# How a nanobody reads a helical patch on staphylococcal SurA

The surface covered here is a mostly helical patch on the N-terminal domain-containing protein SurA from *Staphylococcus aureus*. Greasy side chains form its core, and amides and a few charged groups surround them. A nanobody that settles on such a patch needs nonpolar side chains for the core and polar partners for the rim. Structures and outcomes alike in this account were computed, by predicting each complex and judging its interface; nothing was measured at the bench.

Target, SurA domain: GAQGSRLPSPDELRRQVLDALIDEKVQLSYARNMGMNVGDAELDSAIENIAAQNQLSLAELRQRMAVDGLDYDRYRTSLREQILVQRLRE

Starting nanobody: QVQLVESGGGLVQAGGSLRLSCVVSGSIVVGYVMGWYRQAPGKQRELVAAITSGGSTNYVDSVKGRFTISKDNAKKTVYLQMNSLKPEDTADYFCNLRPEEVSFLQVWGQGTQVTVSS

Folding the sequences together gives this model.
Amino acid sequence: GAQGSRLPSPDELRRQVLDALIDEKVQLSYARNMGMNVGDAELDSAIENIAAQNQLSLAELRQRMAVDGLDYDRYRTSLREQILVQRLRE
Amino acid sequence: QVQLVESGGGLVQAGGSLRLSCVVSGSIVVGYVMGWYRQAPGKQRELVAAITSGGSTNYVDSVKGRFTISKDNAKKTVYLQMNSLKPEDTADYFCNLRPEEVSFLQVWGQGTQVTVSS
């Protein structure tokens, strides 16, 4: 759609600065220095919700990942980082 | 409770244009591959277009130059601009979201019908 040329709010300007950061590692470090975190319960709930929509329990997800040679803990860490980056940008 | 809701389908004459929208609720969209698939009667669901977290796009050959996928992360919305529509594009169009790391985890929308009349 056509977006107007409105002046950005302070929050929009902050997001623009964060989007200009070149390195995701810098964004993650910045988020962690600000005390941002994703709790284990929140993370596990998010994974279980996606799994359930694919007709999988958490146990079945872990088993299927193992069959495919995928590391559940590595996936879990990657997802936590993606959520942190998204929250920083908001 | 991830939901994908498509809109923008309808009946259009050949040569016309439609813009499909897919709004995601209940999940993050950054870090996911989002795409549009279509399924004509009696055929298998096929990929039409996909856009990665970094913005890279991919299209099936039959739509290159006519269709454009784009996204708005702030609105959690992915779009498919369909130009120069042909009767062969008639199908149910489905939005899809999947993590890059675990491709068997997918979320599908309900679909929106596109009918292109001659």
């Amino acid at each position: 759609g056509a977006q107007g040329s409105r002046l950005p709010s302070p929050d929009e300007l902050r997001r623009q600065v964060l989007d200009a950061l070149i390195d995701e590692k810098v964004q993650l470090s910045y988020a962690r220095n600000m005390g941002m975190n994703v709790g284990d319960a929140e993370l596990d709930s998010a994974i279980e919700n996606i799994a359930a929509q694919n007709q999988l329990s958490l146990a079945e997800l872990r088993q299927r990942m193992a069959v495919d040679g995928l590391d559940y803990d590595r996936y879990r860490t990657s997802l936590r980082e993606q959520i942190l980056v998204q929250r920083l940008r908001e | 409770q991830v939901q994908l809701v498509e809109s923008g389908g309808g009946l259009v004459q050949a040569g016309g244009s439609l813009r499909l929208s897919c709004v995601v609720s209940g999940s993050i969209v950054v870090g996911y591959v989002m795409g549009w698939y279509r399924q004509a009667p009696g055929k298998q669901r096929e990929l039409v277009a996909a856009i990665t977290s970094g913005g890279s796009t991919n299209y099936v050959d039959s739509v290159k130059g006519r269709f454009t996928i784009s996204k708005d992360n702030a609105k959690k919305t992915v779009y498919l601009q369909m130009n120069s529509l042909k009767p062969e594009d008639t199908a149910d169009y489905f939005c899809n979201l999947r993590p890059e790391e675990v491709s068997f985890l997918q979320v599908w929308g309900q679909g929106t019908q596109v009918t292109v009349s001659s």

Residues are numbered sequentially along each chain, not by an antibody scheme. In the starting model, the third binder loop, CDR3, did most of the work. Binder F104 sat against target L56, L61, R64 and M65, while binder L105 reached target I50, N54, L61 and Y75. Binder V102 touched target M65 and Y75, and P99 lay on Y75. Binder E101 hydrogen-bonded to target S78, and the backbone of binder Q106 to target N54. From CDR1, binder I28 met target I83 and V30 met Q86. The backbone of framework residue V2 bonded to target Q53.

## 1. Y32T with N58K

The first variant combined Y32T in CDR1 with N58K in CDR2. Computed binding went up, and both mutations were carried into the current lead. Binder Y32 had only grazed target I50, and T32 made an equally slight contact with target Q82. Position 58 had no steady target contact before or after. The contacts therefore don't explain the gain, and the pair can't be separated here.

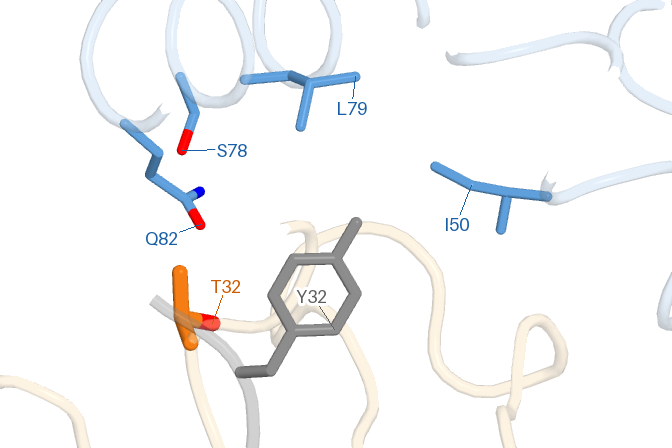
Close-up of Y32T, with the old side chain in gray, the new one in orange and target residues I50, S78, L79 and Q82 in blue. In every panel, a dashed line is a polar contact in that particular model; the discussion ignores those that don't recur across predictions.

## 2. L105I

This variant made the L105I mutation in CDR3. It was expected to be a weaker binder than the current lead, which stayed unchanged. Binder L105 had touched target I50, N54, L61 and Y75; I105 kept N54 and L61 but lost the other two. Leucine and isoleucine are equally greasy and equal in size, so the difference probably lies in where the side chain branches.

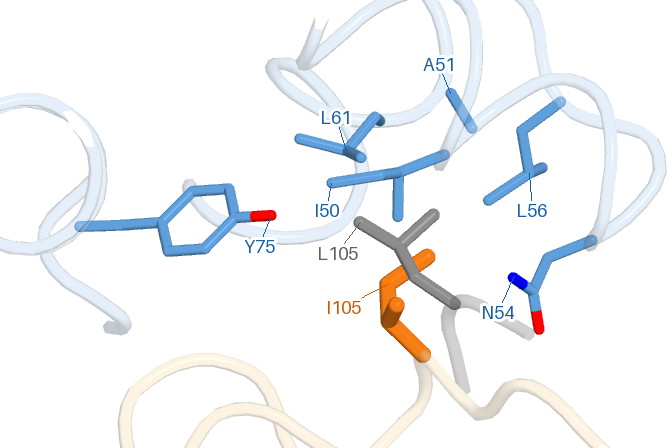
Close-up of L105I beside target residues I50, A51, N54, L56, L61 and Y75.

## 3. P99W

Here P99W placed a large aromatic near the start of CDR3. The mutation was predicted to improve binding and became part of the current lead. Binder P99 had rested on target Y75, whereas W99 lay against target I50. Elsewhere, binder V30 now contacted target Q82 and Q86, and the backbone of binder G31 hydrogen-bonded to Q82, although binder L105 lost Y75. Tryptophan's larger nonpolar surface may have suited this greasy area.

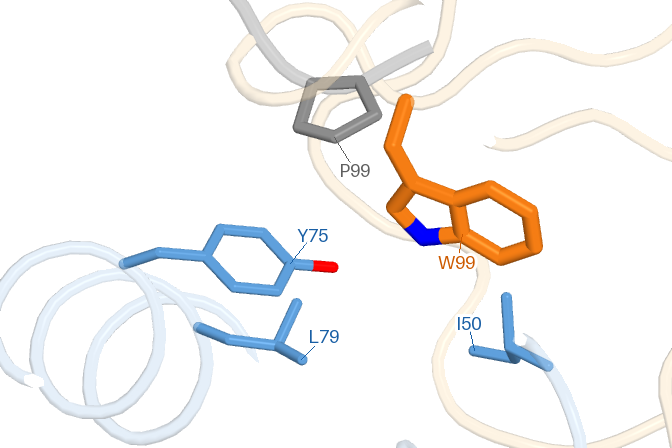
Close-up of P99W beside target residues I50, Y75 and L79.

## 4. G31P

The next variant carried G31P in CDR1. This mutation was expected to hurt binding badly, so the current lead kept its glycine. The backbone of G31 had been hydrogen-bonded to target Q82; with P31, the model could no longer place the residue with confidence. A likely reason is that proline is rigid where glycine is flexible.

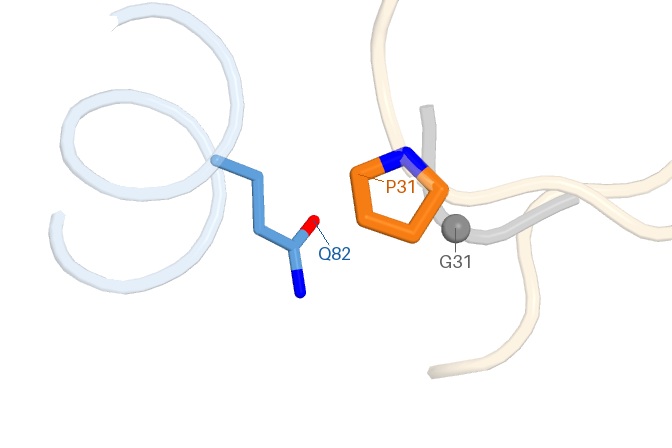
Close-up of G31P beside target residue Q82.

## 5. F104Y with L105I

Two neighbors in CDR3 changed together, F104Y and L105I. The modelled interaction became much weaker, and neither mutation was kept. Y104 held on to target L56, L61 and R64 and gained a hydrogen bond to target D68, but lost M65. I105 exchanged target I50 and N54 for M65 and Y75. The whole pose shifted: binder V30 lost Q82 and Q86, and W99 moved from I50 to R74 and Y75. L105I had already looked unfavorable alone, but F104Y was not isolated, so its share is unknown.

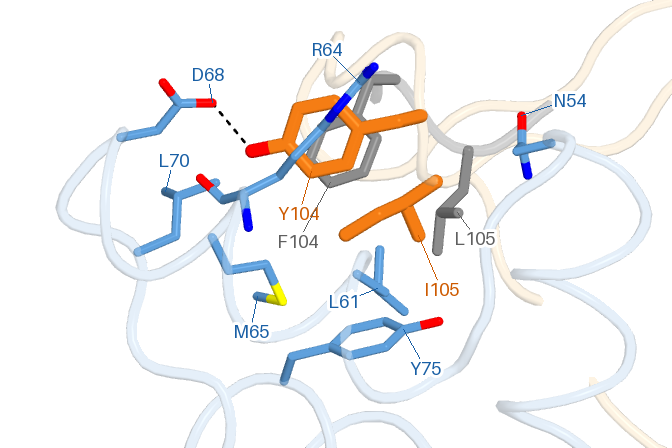
Close-up of F104Y and L105I beside target residues N54, L61, R64, M65, D68, L70 and Y75.

## 6. T32Y

This variant returned position 32 to the starting tyrosine, T32Y, while keeping K58 and W99. Computed binding went down sharply, and T32 stayed in the current lead. Neither side chain had a steady contact with the target, so the interface offers no direct explanation. The result does show that, in this background, threonine was strongly preferred.

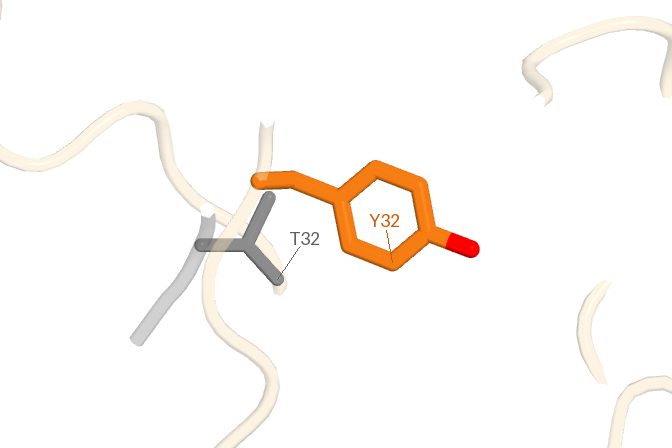
Close-up of T32Y, with no target residue close enough to be drawn.

## 7. G31E

At position 31 the mutation was now G31E, a flexible residue exchanged for a negatively charged one. It was predicted to impair binding, and G31 remained. The backbone hydrogen bond to target Q82 disappeared, leaving E31 with a marginal contact to the same residue. Binder E101 also lost its hydrogen bond to target S78. As with proline, the loss of glycine's flexibility may be to blame.

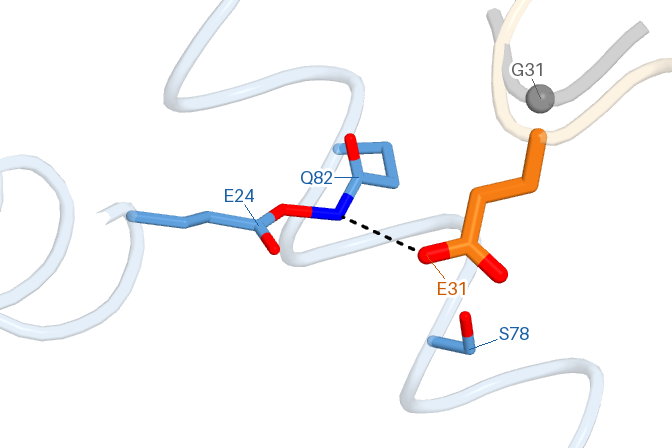
Close-up of G31E beside target residues E24, S78 and Q82.

## 8. I28V

I28V trimmed a CDR1 side chain slightly. Predicted binding was essentially unchanged, and the current lead retained I28. Both residues touched target A46, I50, L79 and I83. Valine is just a little smaller than isoleucine and just as nonpolar, which probably explains why so little happened.

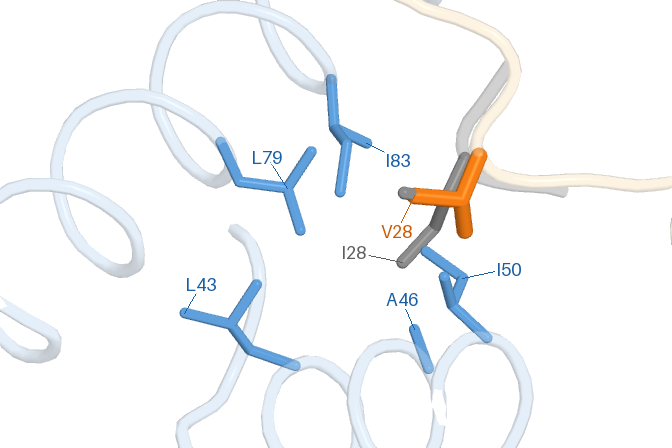
Close-up of I28V beside target residues L43, A46, I50, L79 and I83.

## 9. V107T

V107T, near the end of CDR3, replaced a nonpolar side chain with a polar one of similar size. The variant was expected to be a weaker binder, and V107 was kept. Before and after, the residue made no more than a fleeting contact with target Q53. The listed contacts don't account for the drop.

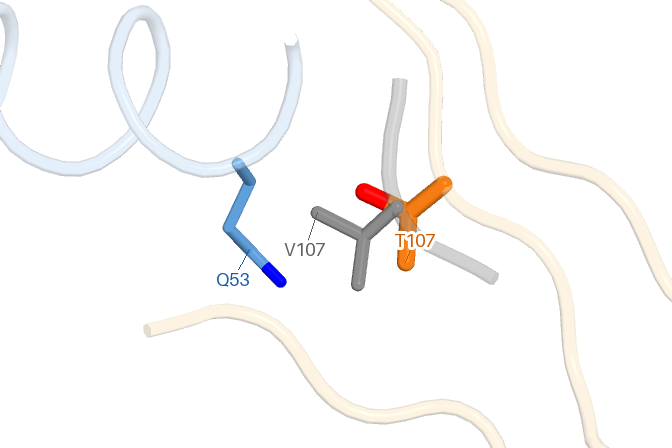
Close-up of V107T beside target residue Q53.

## 10. V30Y

In CDR1, V30Y put a bulky aromatic in place of a compact aliphatic side chain. The modelled interaction got weaker, so the current lead kept V30. That valine had touched target Q82 and Q86; Y30 touched Q82 alone. The extra bulk may simply have fitted poorly between the binder loop and these amides.

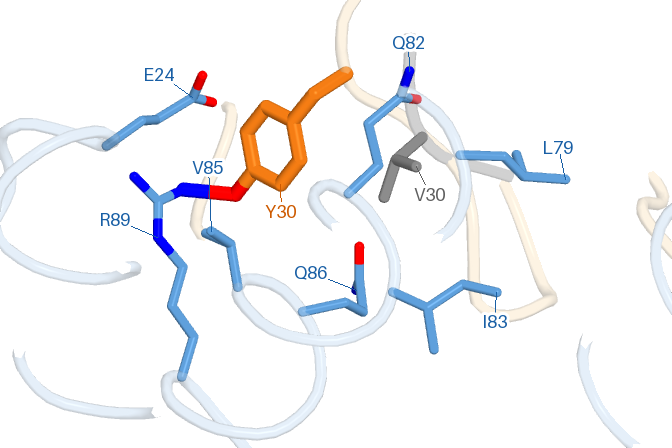
Close-up of V30Y beside target residues E24, L79, Q82, I83, V85, Q86 and R89.

## 11. V30T

The same position was then tested with V30T, close to valine in size but polar. This too was predicted to impair binding, and V30 stayed. T30 hydrogen-bonded to target Q82 and still lay against it, but contact with Q86 was gone. The new hydrogen bond evidently didn't compensate in the model, perhaps because some nonpolar contact was given up.

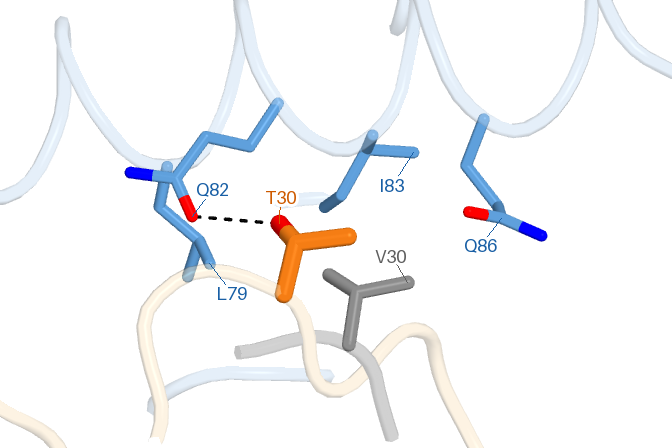
Close-up of V30T beside target residues L79, Q82, I83 and Q86.

## 12. V30P with L105I

This variant joined V30P in CDR1 to L105I in CDR3. Together they were expected to hurt binding severely, and neither was carried forward. The model could not confidently position either new residue, so the contacts of V30 with target Q82 and Q86, and of L105 with I50, N54 and L61, were no longer dependable. Proline's rigidity may have disturbed CDR1, but the pair doesn't reveal how much each mutation cost.

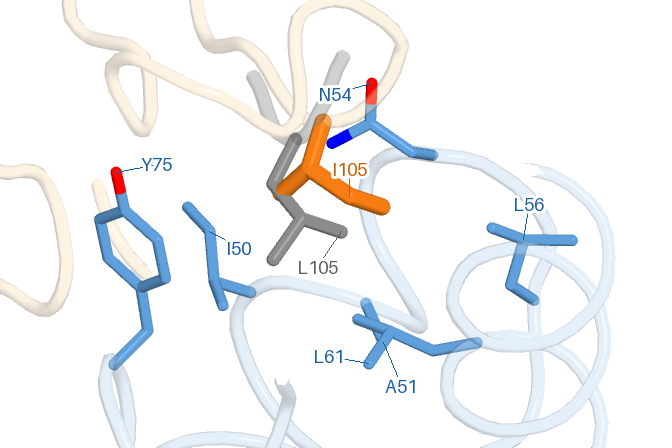
Close-up of the L105I part of this variant beside target residues I50, A51, N54, L56, L61 and Y75.

## 13. L105I with Q106A

L105I appeared again, now beside Q106A. Computed binding fell a long way, and the current lead was unchanged. I105 touched target M65 and Y75 instead of I50, N54 and L61, and binder I28 lost target L79. A106 kept the hydrogen bond to target N54, as might be expected of a bond made by the backbone. The displaced residue 105 is the clearer change, though the cost of Q106A remains unseparated.

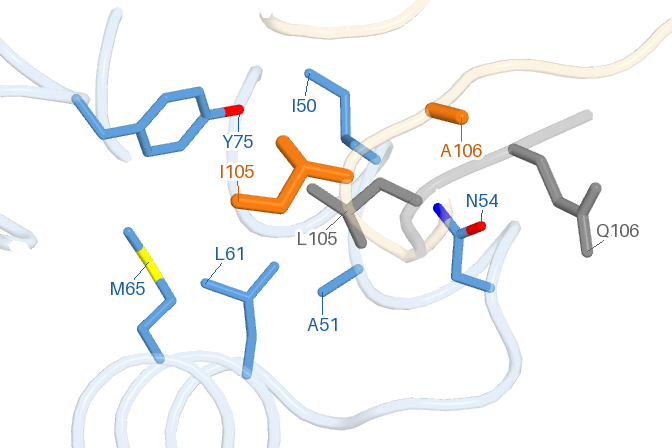
Close-up of L105I and Q106A beside target residues I50, A51, N54, L61, M65 and Y75.

## 14. V30P with Q106A

V30P was next paired with Q106A. The result was a much weaker predicted binder, and both original residues stayed. Neither P30 nor A106 could be placed reliably, which left in doubt the V30 contacts with target Q82 and Q86 and the backbone bond from position 106 to target N54. A rigid proline in CDR1 is again a plausible contributor, but not a proven one.

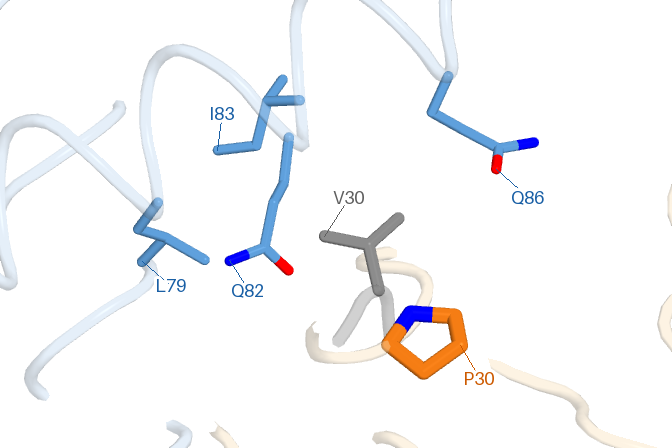
Close-up of the V30P part of this variant beside target residues L79, Q82, I83 and Q86.

## 15. T32Y with Q106A

T32Y and Q106A were combined in this variant. Binding was predicted to suffer heavily, and the current lead kept T32 and Q106. Both new residues lacked a trustworthy position in the model, including the backbone bond to target N54. T32Y had brought a large loss alone, so it may account for much of this one; what Q106A added can't be told.

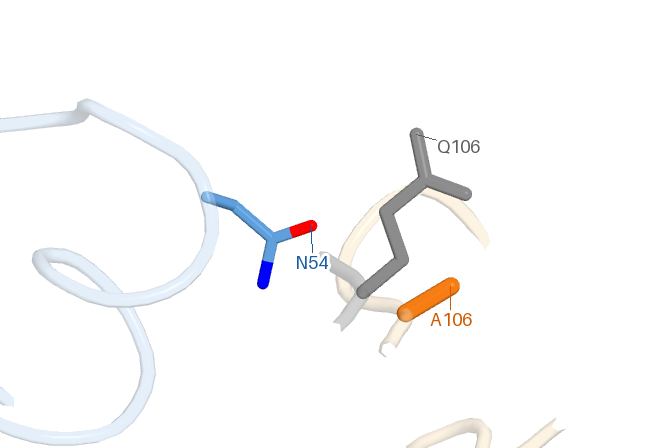
Close-up of the Q106A part of this variant beside target residue N54.

## 16. E101Y

E101Y exchanged an acidic CDR3 side chain for a large aromatic one. It was expected to be a weaker binder, and E101 was retained. The glutamate had lain against target Y75 and hydrogen-bonded to S78. Y101 touched target L70, R74 and Y75 and bonded to the backbone of D71, while binder L105 gained Y75 and V30 lost Q86. More contacts did not mean a better prediction; losing the acid's bond to S78 may have mattered more.

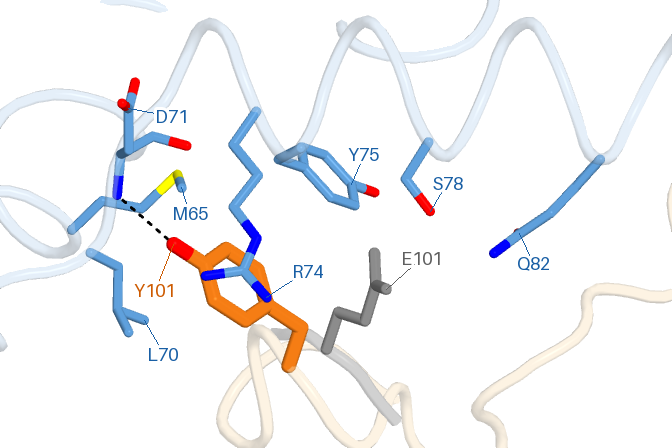
Close-up of E101Y beside target residues M65, L70, D71, R74, Y75, S78 and Q82.

## 17. W99I

W99I replaced the tryptophan at position 99 with a smaller, aliphatic side chain. Computed binding went up, and I99 entered the current lead. W99 had rested on target I50; I99 met target Y75 instead. Binder S27 gained a hydrogen bond to target N49, while I28 gave up A46 and L79. Isoleucine is still nonpolar but less bulky, which may have let the surrounding loops settle differently.

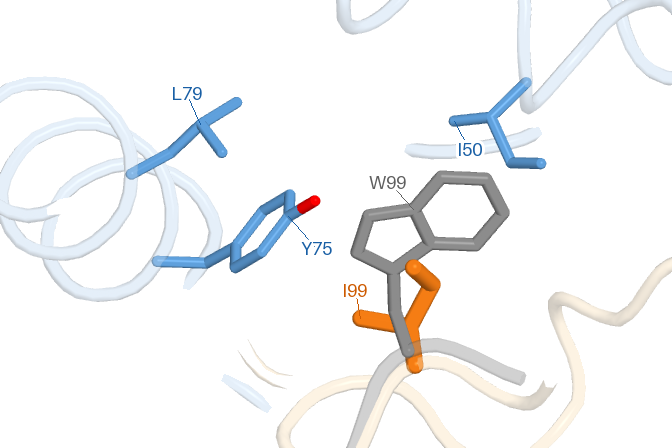
Close-up of W99I beside target residues I50, Y75 and L79.

## The design that came out ahead

The best design overall was this one, carrying Y32T, N58K and P99I relative to the start. It was predicted to bind far better than the starting nanobody, with moderate confidence in its modelled interface.

Final nanobody: QVQLVESGGGLVQAGGSLRLSCVVSGSIVVGTVMGWYRQAPGKQRELVAAITSGGSTKYVDSVKGRFTISKDNAKKTVYLQMNSLKPEDTADYFCNLRIEEVSFLQVWGQGTQVTVSS

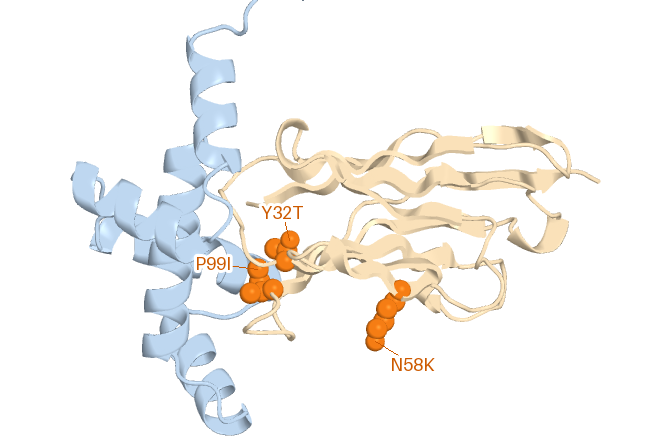
The whole final complex, with the target in pale blue, the binder in pale orange and the side chains that differ from the start as orange spheres.

## What this target wants from a binder

The predictions favor a nonpolar CDR3 over the target's greasy core. In the final model, binder F104 covers L56, L61, R64 and M65, V102 meets M65 and Y75, and L105 meets I50, N54 and L61. Leucine is the safer choice at 105: isoleucine looked worse alone, and all three pairs containing it looked much worse. F104 is best left alone, since its tyrosine version was tried only alongside L105I. Position 99 should be nonpolar, with isoleucine favored over tryptophan and tryptophan over proline.

Around that core, polar contacts matter. E101 should stay acidic, as it bonds to target S78 and Q82 in the final model and tyrosine was a poor substitute. Q106 reaches N54 through its backbone; alanine there was tested only in losing pairs, so the importance of its side chain is open.

In CDR1, position 30 favors a compact, nonpolar valine over tyrosine or threonine. Proline there is a risk, though it was never tested alone. Position 31 favors glycine, whose backbone bonds to target Q82; proline and glutamate both looked worse. Position 28 accepts isoleucine or valine.

Some preferences lack a visible cause. Threonine is strongly favored over tyrosine at 32, and valine over threonine at 107, without contacts that explain either. K58 came along with Y32T, so its own value is unknown. The broad advice is to keep the greasy center well matched in shape, keep CDR1 flexible at G31, and not assume that an added hydrogen bond or a larger side chain will help.